Minibinder mutants against methylated-DNA--[protein]-cysteine S-methyltransferase

The target was methylated-DNA--[protein]-cysteine S-methyltransferase from an unclassified Marinobacterium.

Target sequence: MLQLINLNDLSISSERLQSSYLQTEVGFLKVIWCEEGIFTSEFVDGLPGSDEFNSASFLSFLRKHPNQLPLIVQATEFQKSVWQAISKSVTGQCFTYKSLAMDMGKPDAVRAVGSALGKNQHALFIPCHRAIRSDGGLGGFRWGLERKSHLLKLEADGLNLIEQLLA

Starting binder sequence: SKYTIQQKAELVKKFAQSEGTEEEEQLIKEIQELKKEDPEAVQELFAKYEKEFGVNLEEEYEQ

A model of the two together, with the target as the first chain:
């Protein structure tokens, strides 16, 4: 279950933000975070030419939040409801955009659901990769369809990347 | 206009319910044609959708 914290409810200076890079089987995940929560998580194709991995600090932060991970967002109530809905999924589970909209009680909102998932700024922590089209097509993924396909294959085999990072 | 007021509204509703599948390709083409023919009607209908769901269908072709 996600703890979504509105950015507007926080007063955090930029000097408190940390960057971490986490190696995964589908590429490097760059996270921007602080003690209050995760600001962004995104897959990147390149690294800075520096010693900025800082992965141990971020993994320690994750271990301090075993039940509810704080994610800092600036989003509409509808966007937050979509992210909460997809996050009730488990590793290896998929929804179609249509089934997710129906599960939310908003069957007329299928494209709006897809739009909200495309606005996700917390890769892996909000598992938008688990939404696909009803015809079996991948739909979209902000970080590339090849990466989405790989994530889905790993999860179908029972592998969760966040759990692997913490193991 | 090739579309009545009711046909424009029905087309936008079907578009809002679509996922962009192969079966929906003709629907997507019809929406693009309607945008060219009557952009103000599409903008009004998308604005109504945005008021209800908080999402702008024009900006959200990526998923």

All structures and binding changes described here were predicted by a computational model, and none was observed in an experiment.

The first mutant carried E19R, and its predicted binding was weaker than that of the starting design. Glu19, in the loop after the binder's first helix, had hydrogen-bonded to the backbone of target Tyr97, Lys98 and Ser134 and to the Ser134 side chain, while packing against those residues and Arg133. With arginine there, the model could not place the binder reliably. A carboxylate can accept hydrogen bonds from backbone NH groups, whereas arginine is a donor and would bring positive charge close to target Lys98 and Arg133, which probably explained the loss. Glu19 stayed.

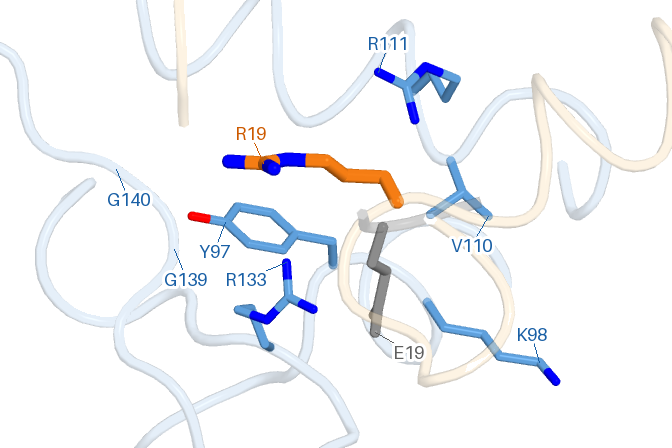
E19R near target Tyr97, Lys98, Arg111 and Arg133, with the old side chain in gray, the new one in orange and target residues in blue. These views use one predicted model apiece and draw its polar contacts as dashes; the text follows the consensus of the predictions, so the two can differ.

Q17R and T21S together left predicted binding about the same. In the binder's first helix, Gln17 had hydrogen-bonded to target Asp108, and Arg17 formed a salt bridge there instead. In the loop, Thr21 had packed against target Arg133 and Asp135, while the smaller serine reached only Asp135. Binder Gln63 also picked up contacts with target Leu117, Cys128 and Gly140. These changes brought no clear net benefit, and the starting design was retained.

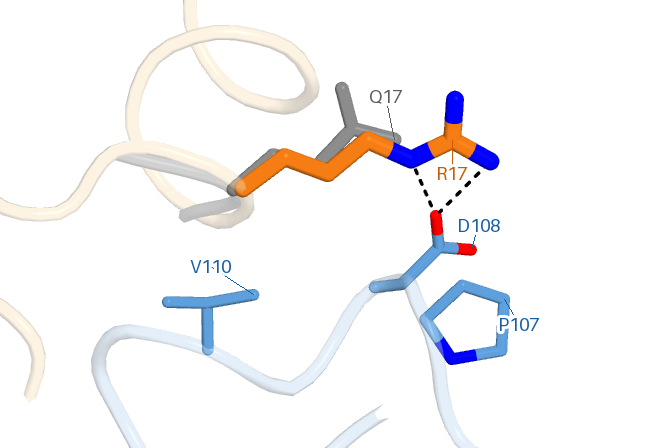
Q17R beside target Pro107, Asp108 and Val110.

Pairing F15W with T21S also had little predicted effect. Trp15, in the first helix, lay against target Arg111 as phenylalanine had, and either ring is a reasonable partner for an arginine side chain. Ser21 only grazed target Arg133 and Asp135, while binder Tyr61 gained packing on target Gly114. The starting design again remained in place.

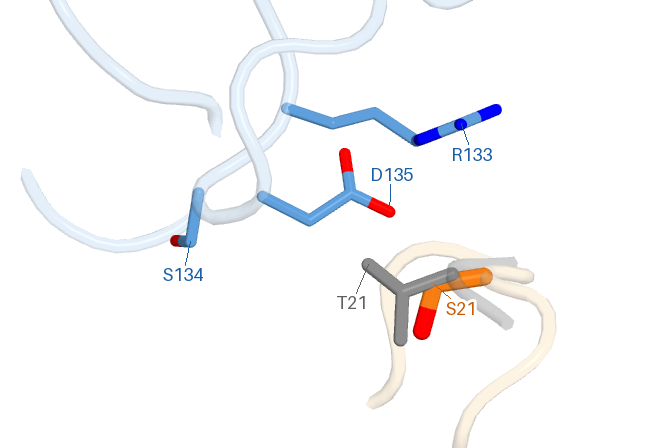
T21S next to target Arg133, Ser134 and Asp135.

A mutant combining F15W, Q17R, T21S and Q63M was predicted to bind more strongly. Trp15 kept the packing on target Arg111 and added a hydrogen bond to it through its own backbone. Arg17 formed the salt bridge with target Asp108 and also touched Pro107, and Ser21 rested on Asp135. At the binder's C-terminus, Gln63 had made a backbone hydrogen bond with target Phe141, whereas Met63 packed against Tyr97 and Gly114, a plausible place for a flexible nonpolar side chain. Q63M was the only mutation not tried before, but Trp15 and Arg17 had not been combined either, so the gain could not be assigned to methionine alone. This became the best design so far.

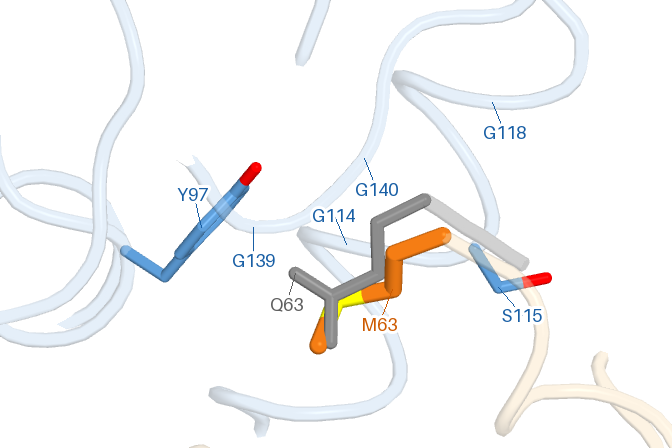
Q63M among target Tyr97, Gly114, Ser115 and Gly140.

L11V with the reversions W15F and M63Q scored below that design in the model. Position 11, in the first helix, had no lasting target contact with either side chain, and Phe15 kept the interactions of Trp15 with target Arg111. Gln63, however, lost the packing that methionine had made on target Tyr97 and Gly114. Binder Ser21 also left target Asp135, and binder Glu24 switched its salt bridge from Lys98 to Arg111. The result was consistent with a useful role for Met63, although valine's lower helix propensity could also have mattered. The mutant was dropped.

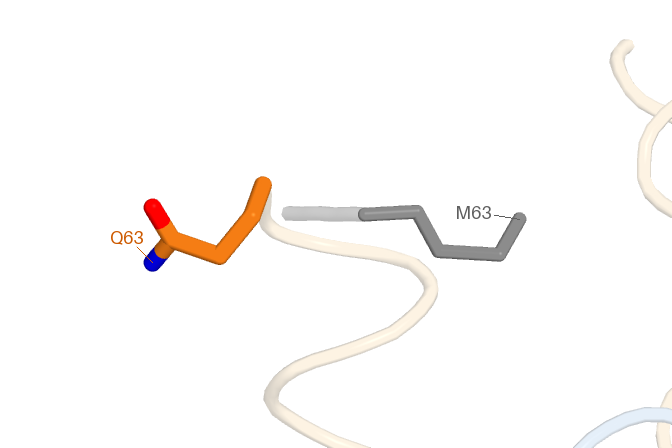
M63Q, with the old binder laid onto the new pose and no target residue close enough to be drawn.

The predicted effect of F53Y with E60Q was negative. Phe53, in the binder's third helix, had packed against target Phe78, Ala109 and Ala112, while Glu60, in the fourth helix, had no stable target contact at this stage. The mutant gave no trustworthy pose to inspect. A tyrosine hydroxyl might have been poorly accommodated on that nonpolar patch, but the loss of charge at position 60 could not be ruled out as the cause. Neither mutation was kept.

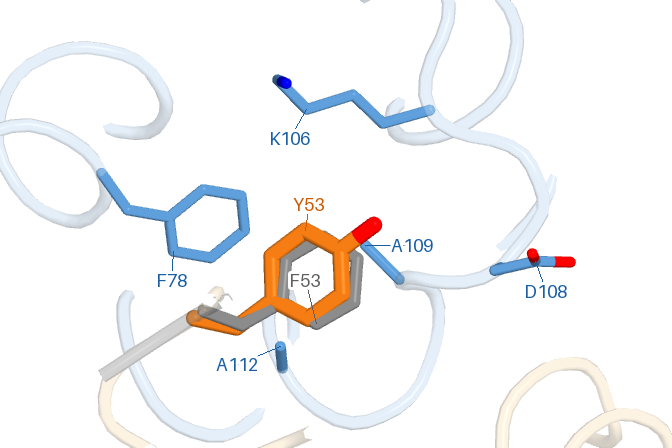
F53Y near target Phe78, Ala109 and Ala112.

With G20A and E24Q, the binder was less likely to bind, by the model. Gly20, in the loop, had only brushed target Arg111, and Glu24, in the second helix, had formed a salt bridge with target Lys98. The mutant's position on the target was uncertain. Glutamine removed a negative charge facing a basic surface, and alanine may have restricted the loop conformation next to binder Glu19. Either could have contributed, and both were discarded.

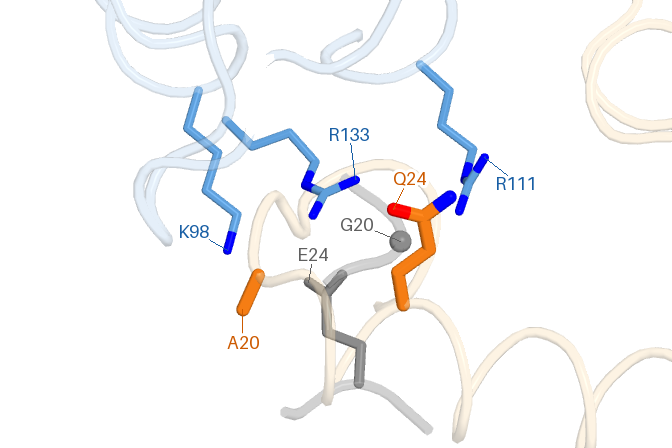
E24Q and G20A near target Lys98, Arg111 and Arg133, with the mutant laid onto the earlier design's pose.

Q26E, F53W and E62F were together predicted to stabilize the complex. Trp53 kept the packing on target Phe78, Ala109 and Ala112 and extended it to Asp108. Position 26 in the second helix and position 62 near the C-terminus made no persistent target contact before or after. Elsewhere, binder Glu60 gained a hydrogen bond to target Ser115, binder Leu57 reached Ala112, and the backbone of binder Ser18 bonded to Arg111. In exchange, the Trp15 backbone bond to target Arg111 disappeared, as did the packing of Ser21 on target Asp135 and of Val55 on target Ser115. Fuller coverage of the nonpolar patch by the larger ring was a plausible explanation, though F53W was not tested alone. All three mutations were carried forward.

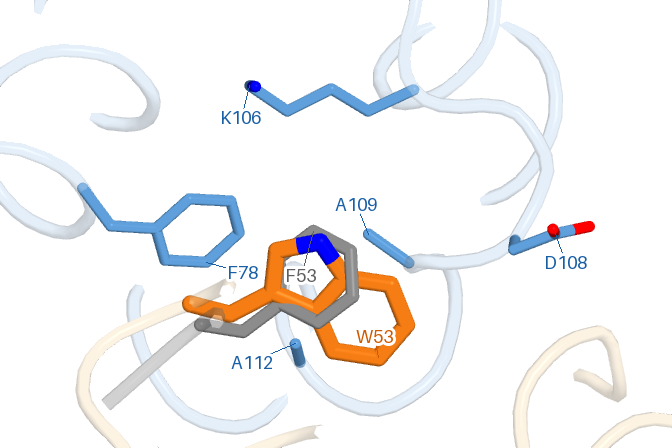
F53W against target Phe78, Asp108, Ala109 and Ala112.

A16G with E60P made predicted binding much weaker. Gly16 preserved the backbone hydrogen bonds that Ala16 had made from the first helix to target Val110 and Arg111. Pro60, in contrast, lost the glutamate's hydrogen bond and packing with target Ser115 and its salt bridge with Lys119. Binder Glu59 took up a salt bridge with Lys119, but binder Ser18 lost its backbone bond to Arg111 and Trp53 drew away from target Asp108. Glycine and proline both tend to destabilize helices, so the cost may have come from the binder's fold as well as from lost contacts. The best design so far was unchanged.

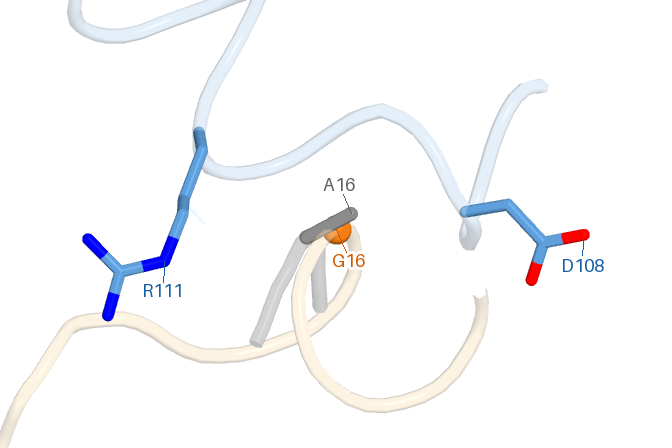
A16G beside target Asp108 and Arg111.

The single mutation Q43E had a positive predicted effect. Neither glutamine nor glutamate at this site in the third helix held a contact with the target, and the only gain was a salt bridge between binder Glu24 and target Arg111. Extra negative charge may have suited the arginine- and lysine-rich target surface, but no direct contact explained the result. Glu43 was kept.

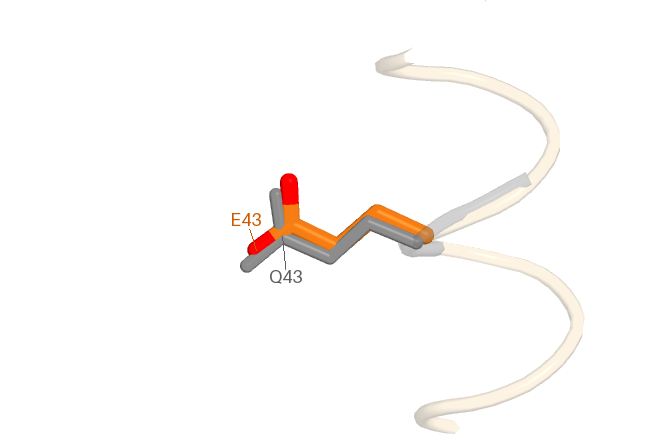
Q43E, with no target residue close enough to be drawn.

K14N and K29E were predicted to destabilize the complex substantially. These positions, in the first and second helices, had no regular contact with the target in either design. Even so, binder Ala16 lost its backbone hydrogen bonds to target Val110 and Arg111, and binder Lys13 lost a salt bridge with Asp108. New contacts from binder Trp15, Glu19 and Glu24 to target Arg111, Val110 and Arg133, respectively, did not compensate. Asparagine is a poor helix former and may have disturbed the end of the first helix. The mutant was rejected, which also showed that making the binder more negative was not always favored.

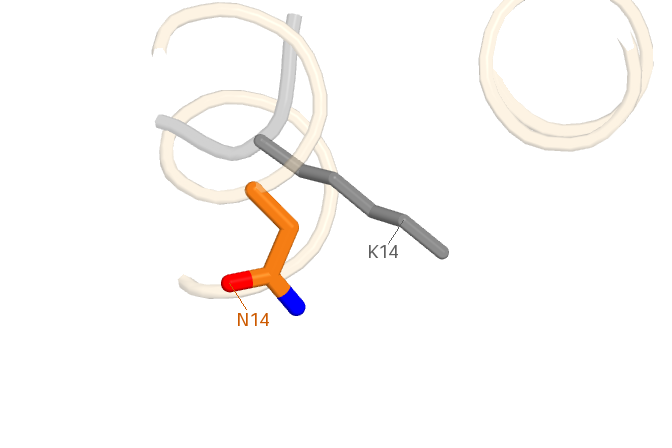
K14N, with no target residue near enough to be shown.

L11K, K14N and E59K together scored far below the best design so far in the model. None of these helical positions engaged the target steadily, before or after. Binder Lys13 again lost its salt bridge with target Asp108, and binder Leu57 came off Ala112, while the backbones of binder Trp15 and Glu19 gained hydrogen bonds to Arg111 and Arg133. A second large drop with K14N cast suspicion on that mutation, although replacing the nonpolar Leu11 with lysine could also have unsettled the binder. None of the three was adopted.

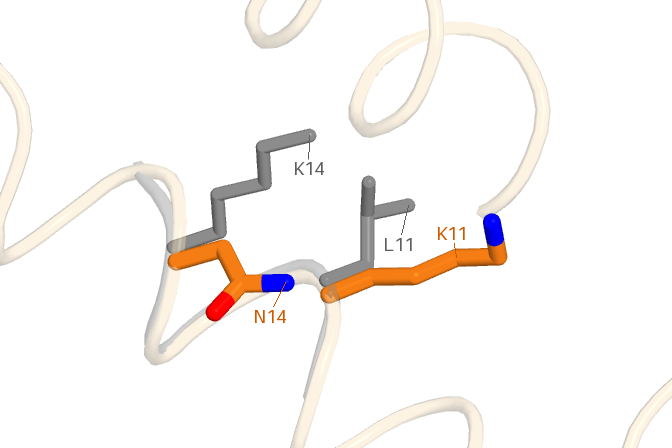
L11K and K14N, with no target residue close enough to be drawn.

For E19Q, W53F, V55R and Y61D, the predicted effect was strongly negative. The model found no dependable pose, so only the old contacts offered clues. Glu19 had held the hydrogen-bond network at target Tyr97, Lys98 and Ser134, and glutamine lacked its charge. Trp53 and the loop residue Val55 had both covered target Ala112, where the mutant offered a smaller ring and a long, charged side chain. Tyr61 had made only glancing contact with target Arg111 and Ser115. The outcome agreed with E19R in suggesting a need for an acid at position 19, but the four effects could not be separated. The mutant was set aside.

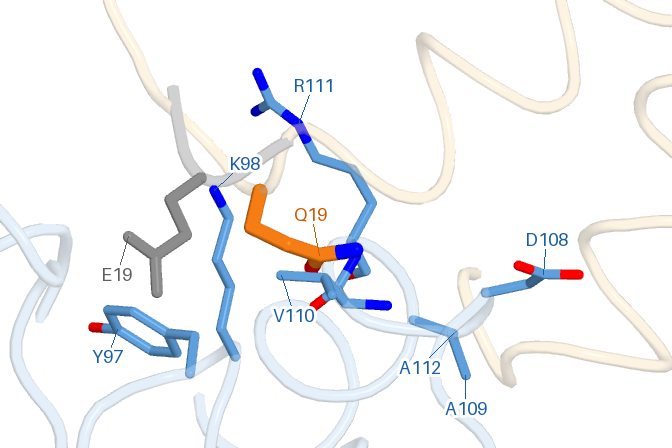
E19Q near target Tyr97, Lys98, Val110 and Arg111, with the mutant laid onto the earlier design's pose.

A mutant with A16L, G20S, E24D and E60D was much less likely to bind, by the model. Leu16 kept the backbone hydrogen bond to target Arg111 but lost the one to Val110. Ser20 lost glycine's backbone bond to target Arg133. Asp24 retained the salt bridge with target Arg111 without glutamate's packing, and Asp60 retained the interactions with Ser115 and Lys119. Binder Trp15 and Glu19 gained contacts with target Arg111 and Val110, but binder Lys13 no longer packed on Asp108, nor Leu57 on Arg111 and Ala112. Larger side chains at positions 16 and 20 may have hindered close approach, and preserving the charges was not enough. These mutations were not kept.

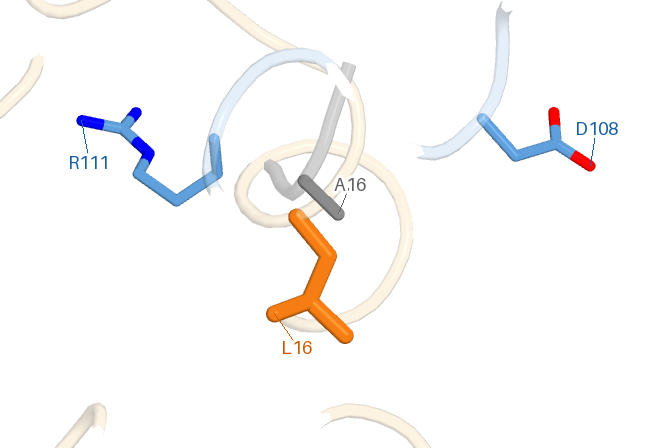
A16L beside target Asp108 and Arg111.

Predicted binding was stronger with I28A and E59K. Neither position, in the second and fourth helices, had a sustained target contact before or after, and the salt bridges from binder Lys13 to target Asp108 and from binder Glu24 to target Arg111 were lost. The contacts therefore did not explain the gain. The result did suggest that E59K was not by itself responsible for the earlier drop alongside L11K and K14N. This mutant became the best design so far.

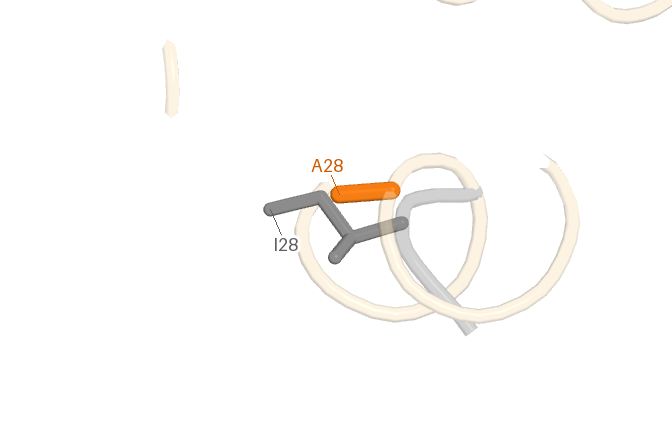
I28A, with no target residue near enough to be shown.

E60L alone made predicted binding far weaker. Glu60 had hydrogen-bonded to target Ser115 and formed a salt bridge with Lys119. Leucine could do neither and made only marginal contact with Ser115, and binder Leu57 also lost its packing on target Ala112. Because leucine suits a helix well, the likeliest cause was the missing carboxylate. Glu60 was retained.

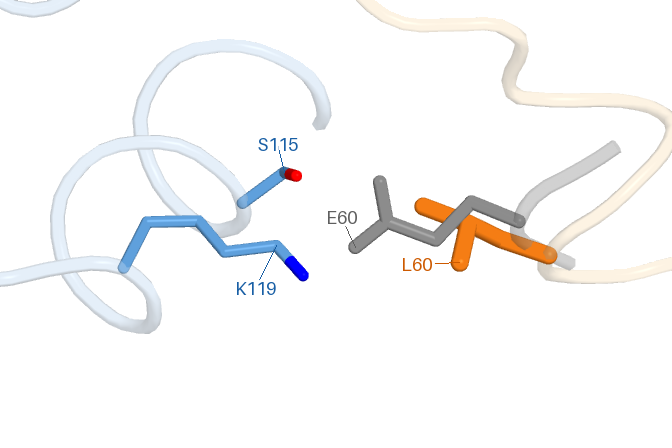
E60L next to target Ser115 and Lys119.

The best design overall was the one produced by I28A and E59K. It differed from the start by F15W, Q17R, T21S, Q26E, I28A, Q43E, F53W, E59K, E62F and Q63M. The model ranked it far above the starting design and was confident in its interface.

Final binder sequence: SKYTIQQKAELVKKWARSEGSEEEEELAKEIQELKKEDPEAVEELFAKYEKEWGVNLEKEYFM

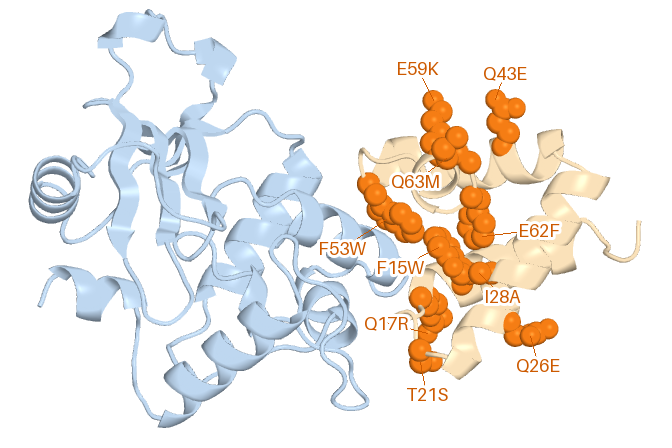
The whole final complex, with the target in pale blue, the binder in pale orange and side chains that differ from the start as orange spheres.

The predictions favored a binder with glutamate at position 19, hydrogen-bonding to target Lys98 and Ser134 beside Tyr97 and Arg133, and another at position 60, pairing with target Ser115 and Lys119. Single mutations supported both. The favored designs also surrounded target Arg111 with an aromatic ring at binder position 15, hydrogen bonds from Ser18 and packing from Leu57, while Ala16 bonded through its backbone to target Val110 and Arg111. Binder Arg17 and Lys13 faced target Asp108, and binder Trp53, helped by Val55 and Leu57, covered the nonpolar patch of target Phe78, Ala109 and Ala112. Met63 arrived with an improvement but had no firm contact in the final model, and the benefit of Glu43 appeared indirect.

The clearest changes to avoid, by the model, were a positive charge at binder position 19 and a nonpolar residue at position 60. With less certainty, since they were tested only in combinations, the predictions also disfavored tyrosine at 53, replacing Ala16, Gly20 or Glu24, and putting asparagine, glycine or proline into the helices that meet the target.